Target, beta-phosphoglucomutase from Adhaeribacter: MKEKFAVIFDMDGVIIDSNPYHKEAWLQFAEKYNVELKEEEVPEKIFGKTNTTALRDVFQKEFSPEENFKMGEEKEAIYRELHGKEMVPITGFREFIQMLKDNGIPMAVATNAPVSNVDFIMEKTGLRHYFDVVIDASSVKHGKPDPEIYLKSAEKLGVPSQHCIVMEDSVPGAEAGIRAGMKVVAITTSHSKEELNHTDLVIDGYEELSMEKLISLFD

Starting design, a 91-residue minibinder: HKSKKEKKEEELLKLSMYYWGMFVFWFQYLEEEEGDKLTDEELAKEAWQEVKGAIKRDFKEDPPPKPEGDLQELIKAAKEYIKMKLKDFLQ

A model of the two together, with the target as the first chain:
């Protein structure tokens, strides 16, 4: 491939392995409010759900939208305290984006996460300077699986959608990349290869990727 | 390390991002509940009204002015109002 391409990264499960810390944050949050939440319930009640849905399932009641937002931010603050003590990128990620930078490949971050988490993670990892564009939930009308965030990222990078590669770890995120008309490389941080096999490439780690492999995605 | 001005600017940013996040949250909530009945502009106006109410309750302020324009201008006005109101609070 002789044309320019760009890589657009999801954040959670792609740059950092955040789910174990979100699990612990929810357990501490529930304990603070004297609400029972068993560790084995966390995948079903929490992962892949909005804070609103998780709050409803954990507390077994409805909260007003303002309450949902404020309680969600309180839980996210616990998450940031826990993960911030030992935050490191997923193994191989720093080397991978350095390879992309050395080859002049434009890079963006596109995440459903709130801006507070994005700023926190970029500060803790020191990785912001690698990314030409960083887009969070506040910059789009619709979150993943809507393709808006990936389309906006491509626009800001100045690269056509068909020349973009999305790095994702989730089914909704992979769907967003596909609907944006992009190539999708899925990493098995949160989902099995079987769940992600509808994407263009599934990897278990960044060491599996090379410039040659990325270029081959564009036949 | 950080100057008094830098700490105030950092606090303003944090508060601005908090209420902007609340605006986005309200917009998405209302879109799910009323998105087939309302335009994006109407949804943004309703979301904005809710955030203004929350700021008023949190800071005991008078109601903010009504935004005007299309969706992009409403979003811009909301961001600028939130920033301005919080800047005044931090003075």
């Amino acid at each position: 491939m002789k044309e320019k391409f760009a890589v657009i990264f999801d954040m959670d499960g792609v740059i950092i392995d955040s789910n174990p810390y979100h699990k612990e944050a929810w357990l501490q949050f529930a304990e603070k409010y004297n609400v029972e939440l068993k560790e084995e319930e966390v995948p079903e009640k929490i992962f892949g759900k909005t804070n609103t849905t998780a709050l409803r399932d954990v507390f077994q009641k409805e909260f007003s939208p303002e309450e949902n937002f404020k309680m969600g931010e309180e839980k996210e603050a616990i998450y940031r305290e826990l993960h911030g003590k030992e935050m490191v990128p997923i193994t191989g990620f720093r080397e991978f984006i350095q390879m992309l930078k050395d080859n002049g490949i434009p890079m963006a971050v596109a995440t459903n996460a709130p801006v507070s988490n994005v700023d926190f993670i970029m500060e803790k990892t020191g990785l912001r300077h690698y990314f030409d564009v960083v887009i969070d939930a506040s910059s789009v009308k619709h979150g993943k699986p809507d393709p808006e965030i990936y389309l906006k990222s491509a626009e800001k990078l100045g690269v056509p959608s068909q020349h973009c590669i999305v790095m994702e770890d989730s089914v909704p995120g992979a769907e967003a990349g596909i609907r944006a008309g992009m190539k999708v490389v899925a990493i098995t941080t949160s989902h099995s290869k079987e769940e992600l096999n509808h994407t263009d490439l599934v990897i278990d780690g960044y060491e599996e990727l090379s410039m040659e492999k990325l270029i081959s995605l564009f036949d | 390390h950080k100057s008094k001005k830098e700490k105030k600017e950092e606090e303003l940013l944090k508060l601005s991002m908090y209420y902007w996040g609340m605006f986005v949250f309200w917009f998405q909530y209302l879109e799910e509940e009323e998105g087939d009945k309302l335009t994006d502009e109407e949804l943004a106006k309703e979301a904005w009204q809710e955030v203004k109410g929350a700021i008023k309750r949190d800071f005991k302020e008078d109601p903010p002015p009504k935004p005007e324009g299309d969706l992009q201008e409403l979003i811009k006005a909301a961001k600028e109002y939130i920033k301005m109101k919080l800047k005044d609070f931090l003075q």

The site includes a helical face of the target bearing Pro65, Glu66, Phe69, Lys70 and Glu73, together with the region around Val115, the stretch from Ala137 to His142, and the helical Lys152 and Lys156. At the start, the binder's first helix lays Tyr18, Met22, Phe25, Trp26 and Tyr29 against the helical face and Val24 against target Ser138. From its second helix, Arg57 and Asp58 form salt bridges with target Glu66 and Lys70, respectively. All structures and outcomes here come from computation, not measurement.

## Candidate 1

M17L+M22G ranks far lower than the starting design, and no reliable binding pose emerges. Binder Met17 has no stable contact, whereas Met22 lies against target Phe69 and Lys70. Glycine removes that side chain and tends to weaken a helix, making it the likelier cause, although the edits are not tested separately.

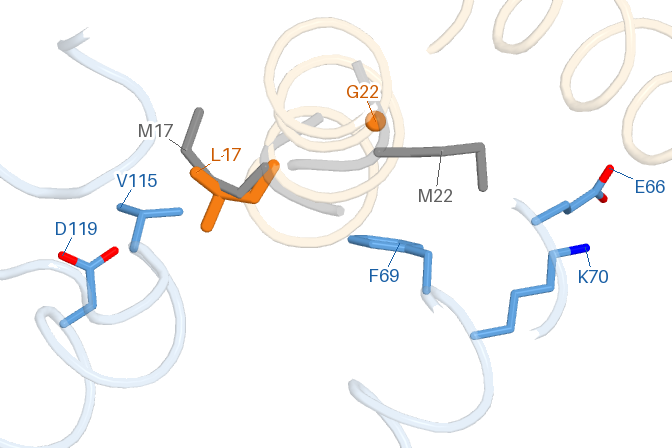
M17L+M22G overlaid on the earlier pose near target Phe69 and Lys70, with old side chains gray, new ones orange and target residues blue. These views use one predicted model apiece and draw its polar contacts as dashes; the discussion ignores those that don't recur across predictions.

## Candidate 2

M17N+F25E underperforms the starting design in silico by a wide margin, again without a dependable pose. Binder Phe25 covers target Pro65, Asn68 and Phe69. Glutamate would put a charge against this largely nonpolar patch, probably at a high cost in lost hydration. Asparagine at 17, a poor helix former, may contribute.

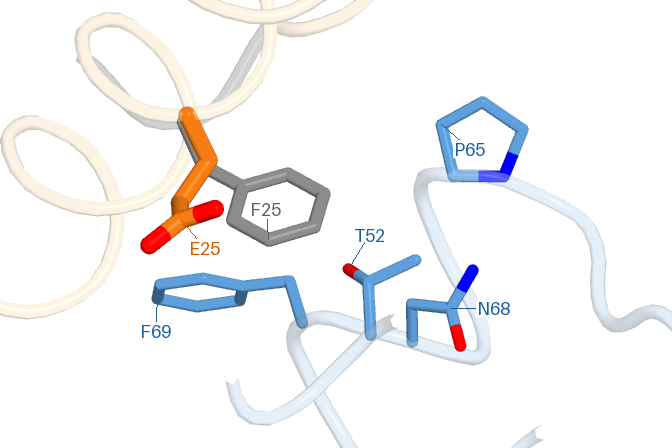
F25E superimposed on the earlier pose, with target Pro65, Asn68 and Phe69.

## Candidate 3

With Y18R+F27L, the candidate is far inferior by the score and cannot be placed confidently on the target. Binder Tyr18 rests on target Phe69 and Glu73, while Phe27 has no lasting contact. Arginine might in principle pair with Glu73, but it gives up an aromatic ring beside Phe69 and brings positive charge near target Lys70. The starting design remains the working design.

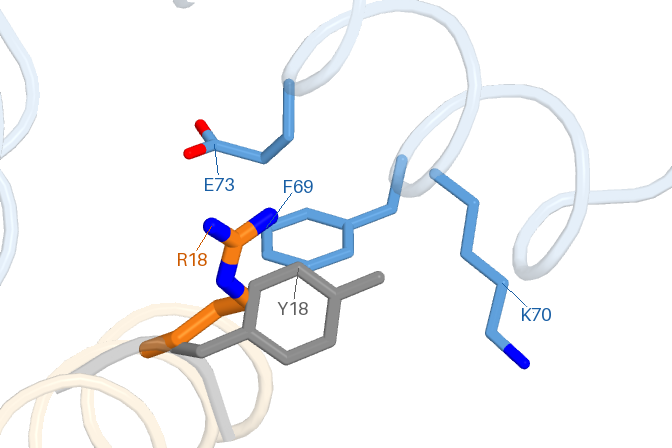
Y18R laid onto the earlier pose beside target Phe69, Lys70 and Glu73.

## Candidate 4

W20Q+G21Q ranks higher than the starting design. In the first helix, Gly21 only grazes target Phe69, but Gln21 lies against Phe69 and Val115 and hydrogen bonds to the Val115 backbone. Gln20 just brushes target Ser138, where Trp20 had no stable contact. Elsewhere, binder Gln28 gains a hydrogen bond to the target Lys141 backbone, and binder Phe89 settles on Val140 and Lys141.

The contacts suggest that Gln21 helps by filling a gap with a side chain that can both pack and hydrogen bond, though its effect is not isolated. Both edits enter the working design.

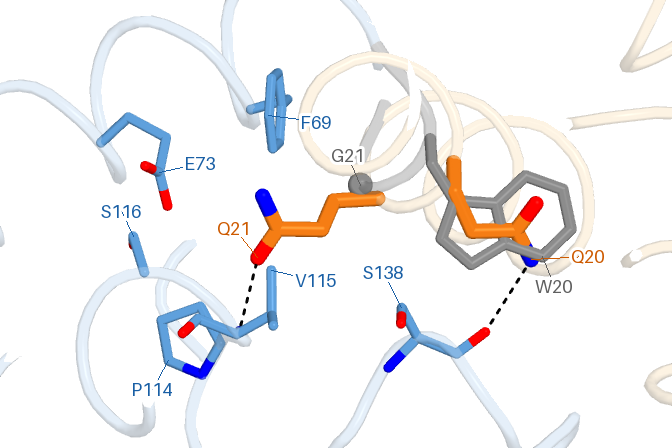
W20Q+G21Q with target Phe69, Val115 and Ser138.

## Candidate 5

E31P+L90F falls far lower in the ranking than the working design, with no trustworthy pose. Binder Glu31 lightly touches target His142, and the backbone of Leu90, in the third helix, hydrogen bonds to target Lys141. Proline lacks the amide hydrogen that a helix needs, so it may distort the helix carrying most of the interface. The bulkier ring at 90 could also interfere.

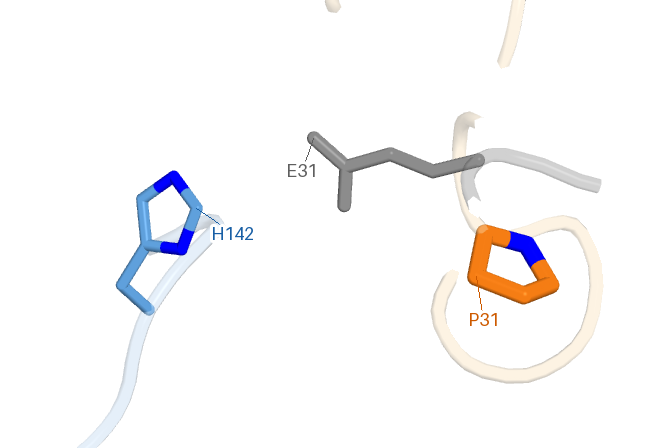
E31P next to target His142.

## Candidate 6

F25V+K79E outperforms the working design in silico by a large margin. In the working design, binder Phe25 contacts target Asn68 and Phe69; Val25 instead sits on Pro65 and Phe69. A compact hydrophobic side chain may let the helices fit together better, a reading consistent with the poor showing of glutamate here. Position 79, in the third helix, has no persistent target contact with either residue, but its charge reversal could act through the binder's fold or overall charge. Both edits are carried forward.

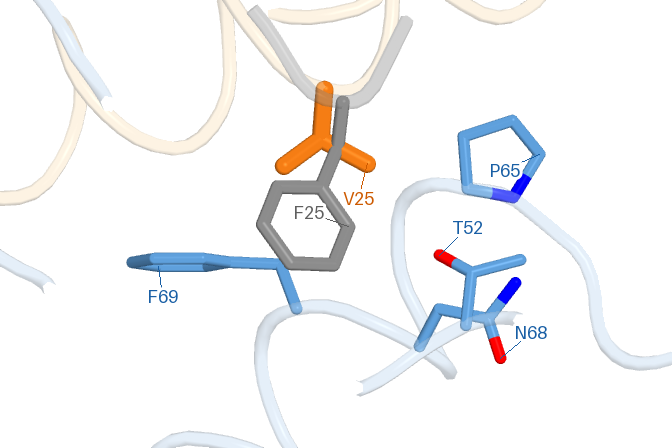
F25V among target Pro65, Asn68 and Phe69.

## Candidate 7

Q20W+P65G is superior to the working design by the score. By this stage binder Gln20 hydrogen bonds to target Ser138, including its backbone, and the restored tryptophan does the same. The binder's own Pro65 lies in a loop and, like the glycine replacing it, makes no stable target contact. These contacts do not explain the gain. Both edits are kept, giving a working design with G21Q+F25V+P65G+K79E relative to the start.

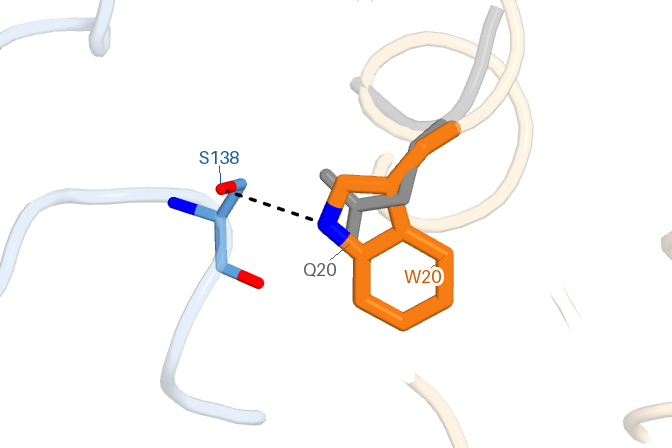
Q20W beside target Ser138.

## Candidate 8

D40Y+I82F ranks about level with the working design. Binder Asp40, in the second helix, forms a salt bridge with target Lys141, and Tyr40 packs against that lysine instead. Position 82 stays out of steady contact. Binder Trp20 loses a hydrogen bond to target Ser138, while binder Glu31, Asp88 and Phe89 gain interactions with target His142, Lys152 and Lys141, respectively. The changes may offset one another, and neither edit is kept.

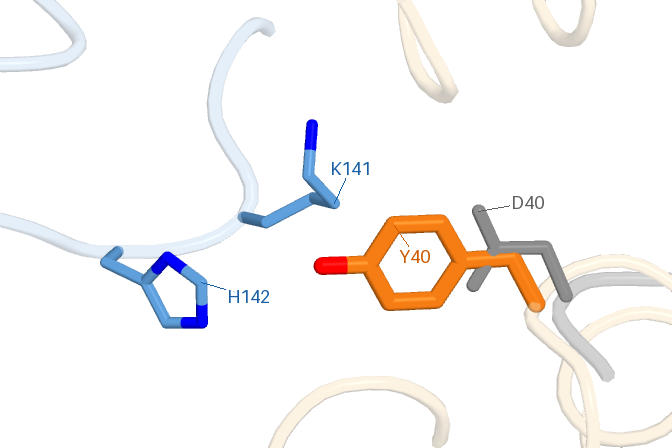
D40Y with target Lys141 and His142.

## Candidate 9

S3T+D40Y also performs much like the working design in silico. Position 3, in a binder loop, has no steady contact before or after. Tyr40 again trades the salt bridge for packing on target Lys141, and the binder Phe89 backbone again gains a hydrogen bond to that residue. Lysine offers a hydrocarbon stem as well as a charged tip, which may explain why either interaction serves. The working design is unchanged.

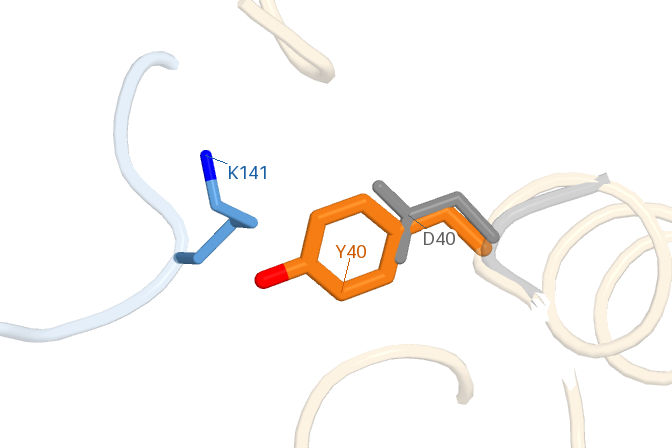
D40Y against target Lys141.

## Candidate 10

W26F+D58L is inferior to the working design by the score. Binder Phe26 keeps the contact of Trp26 with target Pro65 and adds Glu66. Leu58, however, has no stable contact, whereas Asp58 pairs with target Lys70 despite lying near the like-charged Glu66. Losing that salt bridge plausibly outweighs any relief from repulsion, although the smaller ring at 26 may also matter.

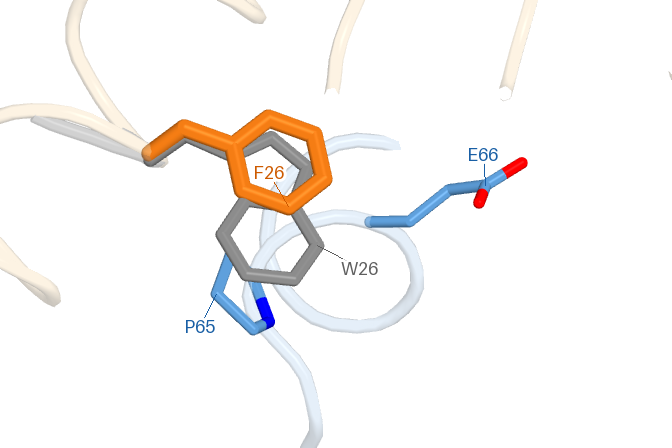
W26F near target Pro65 and Glu66.

## Candidate 11

M22V+W26N ranks far lower than the working design. Binder Met22 spans target Glu66 and Phe69, but Val22 reaches only Phe69, and Asn26 scarcely meets the Pro65 that Trp26 covers. Binder Trp20 and Gln28 also lose hydrogen bonds, and Gln21 no longer packs on target Val115. Shrinking two side chains on neighboring turns seems to unsettle the whole helix. Together with the earlier glycine, this suggests that position 22 needs reach.

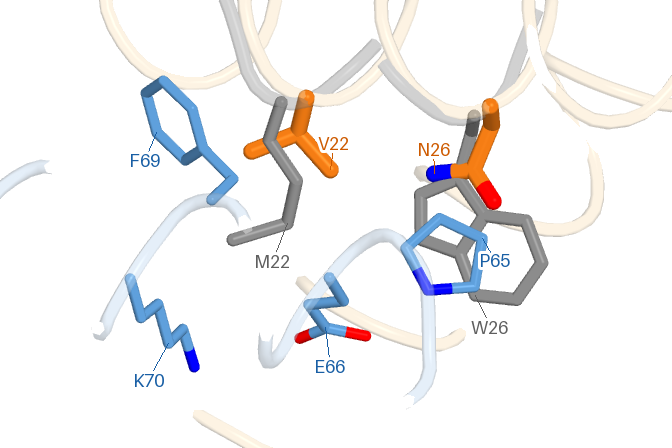
M22V+W26N facing target Pro65, Glu66, Phe69 and Lys70.

## Candidate 12

D40E+D88H is roughly equal to the working design by the score. Binder Glu40 preserves the salt bridge to target Lys141. In the third helix, Asp88 makes a salt bridge with target Lys156 and a backbone hydrogen bond to Lys152, whereas His88 only skims Lys152. Binder Met22 adds contact with target Lys70. The interactions of Asp88 appear dispensable in this combination, but the edits bring no advantage and are not adopted.

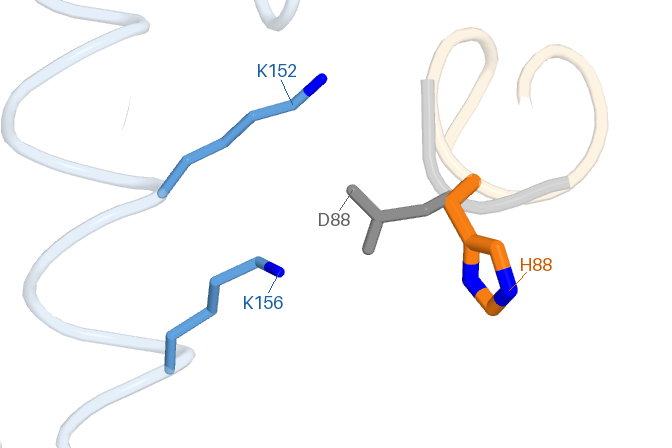
D88H with target Lys152 and Lys156.

## Candidate 13

In silico, Q28D+R57V underperforms the working design. Binder Gln28 hydrogen bonds to the backbone of target Val140 and Lys141 and packs on Lys141. The shorter aspartate, which has no side-chain donor, keeps none of this, and Val57 forfeits the salt bridge from Arg57 to target Glu66. Binder Val24, Phe27 and Glu31 also lose contacts with target Ser138, Lys141 and His142, respectively, and a new salt bridge from binder Asp88 to target Lys152 does not make up the difference. Either edit could be responsible.

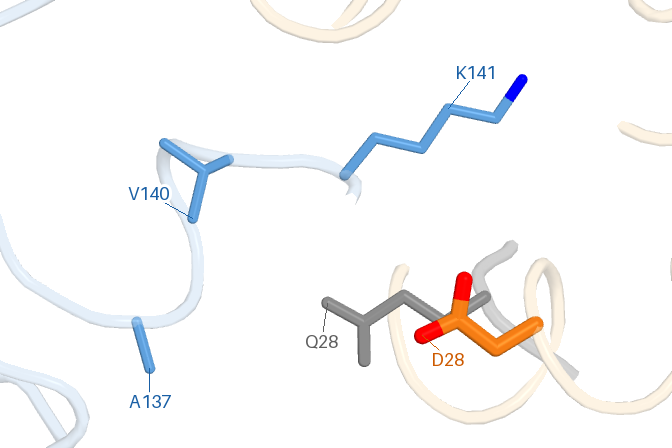
Q28D by target Ala137, Val140 and Lys141.

## Candidate 14

Y18F+E31L ranks about the same as the working design. Binder Phe18 rests on target Phe69 just as Tyr18 does, suggesting that the ring matters more than the hydroxyl, in keeping with the arginine result. Leu31 replaces a hydrogen bond to target His142 with packing on Lys141 and His142. Binder Gln28 loses its hydrogen bond to the Lys141 backbone, while Met22 picks up target Lys70. Neither edit is retained.

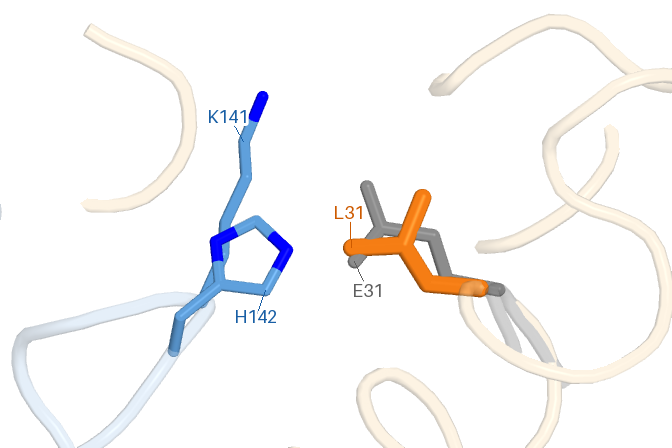
E31L alongside target Lys141 and His142.

## Candidate 15

F89L+L90P ranks lower than the working design. Binder Phe89 lies across target Ser139, Val140 and Lys141, but Leu89 makes only glancing contact with Ser138. Pro90 meets target Glu148, whereas Leu90 lightly touches Lys141. Binder Phe27, Glu31 and Asp88 lose their interactions with target Lys141, His142 and Lys156, respectively. Removing the broad ring and adding a proline probably unseat the end of the third helix.

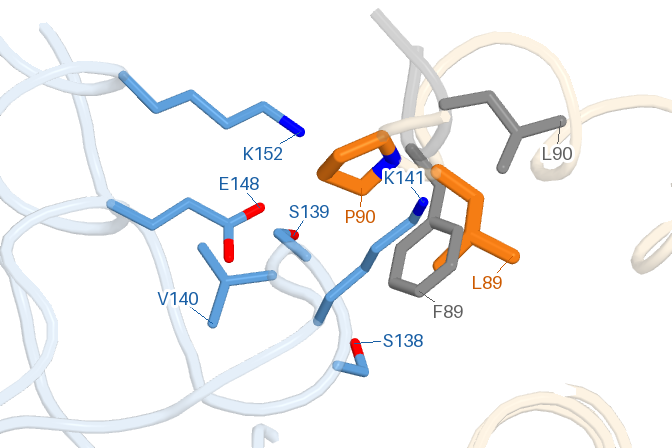
F89L+L90P with target Ser138 through Lys141, Glu148 and Lys152.

## The resulting design

The best design overall is candidate 7, carrying G21Q+F25V+P65G+K79E. It ranks far higher than the start, and its interface is predicted with confidence.

Final sequence: HKSKKEKKEEELLKLSMYYWQMFVVWFQYLEEEEGDKLTDEELAKEAWQEVKGAIKRDFKEDPPGKPEGDLQELIKAAEEYIKMKLKDFLQ

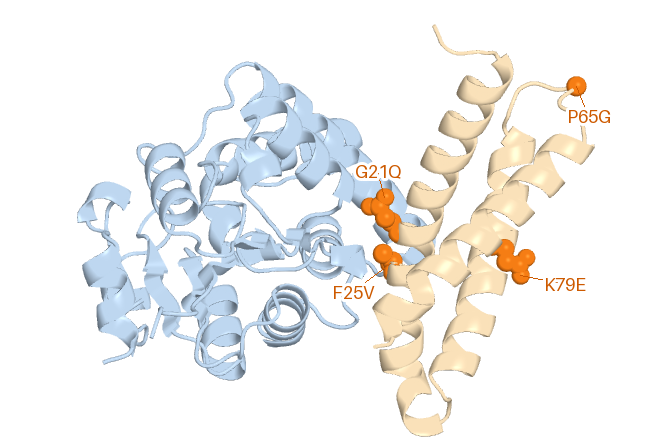
The final complex, with the target pale blue, the binder pale orange and side chains that differ from the start as orange spheres.

## What the target wants

Because the edits came in pairs, preferences at single positions are inferences. Against target Pro65 and Phe69, the predictions favor an intact helix with an aromatic ring at binder position 18, a long methionine at 22, a compact valine at 25 and a large ring at 26. Glutamine at 21 extends this surface to target Val115. Binder Arg57 and Asp58 supply complementary charges for target Glu66 and Lys70.

Along target Ser138 to His142, the predictions favor a hydrogen-bonding side chain at binder position 20, glutamine at 28 to reach the backbone, and phenylalanine at 89. Positions 31, 40 and 88 appear more tolerant, and the binder's Gly65 and Glu79 accompany gains without steady target contact. The changes to avoid, on this computed evidence, are charge at 18 or 25, short side chains at 22, 26 or 28, loss of the salt bridges at 57 and 58, and proline in the contacting helices.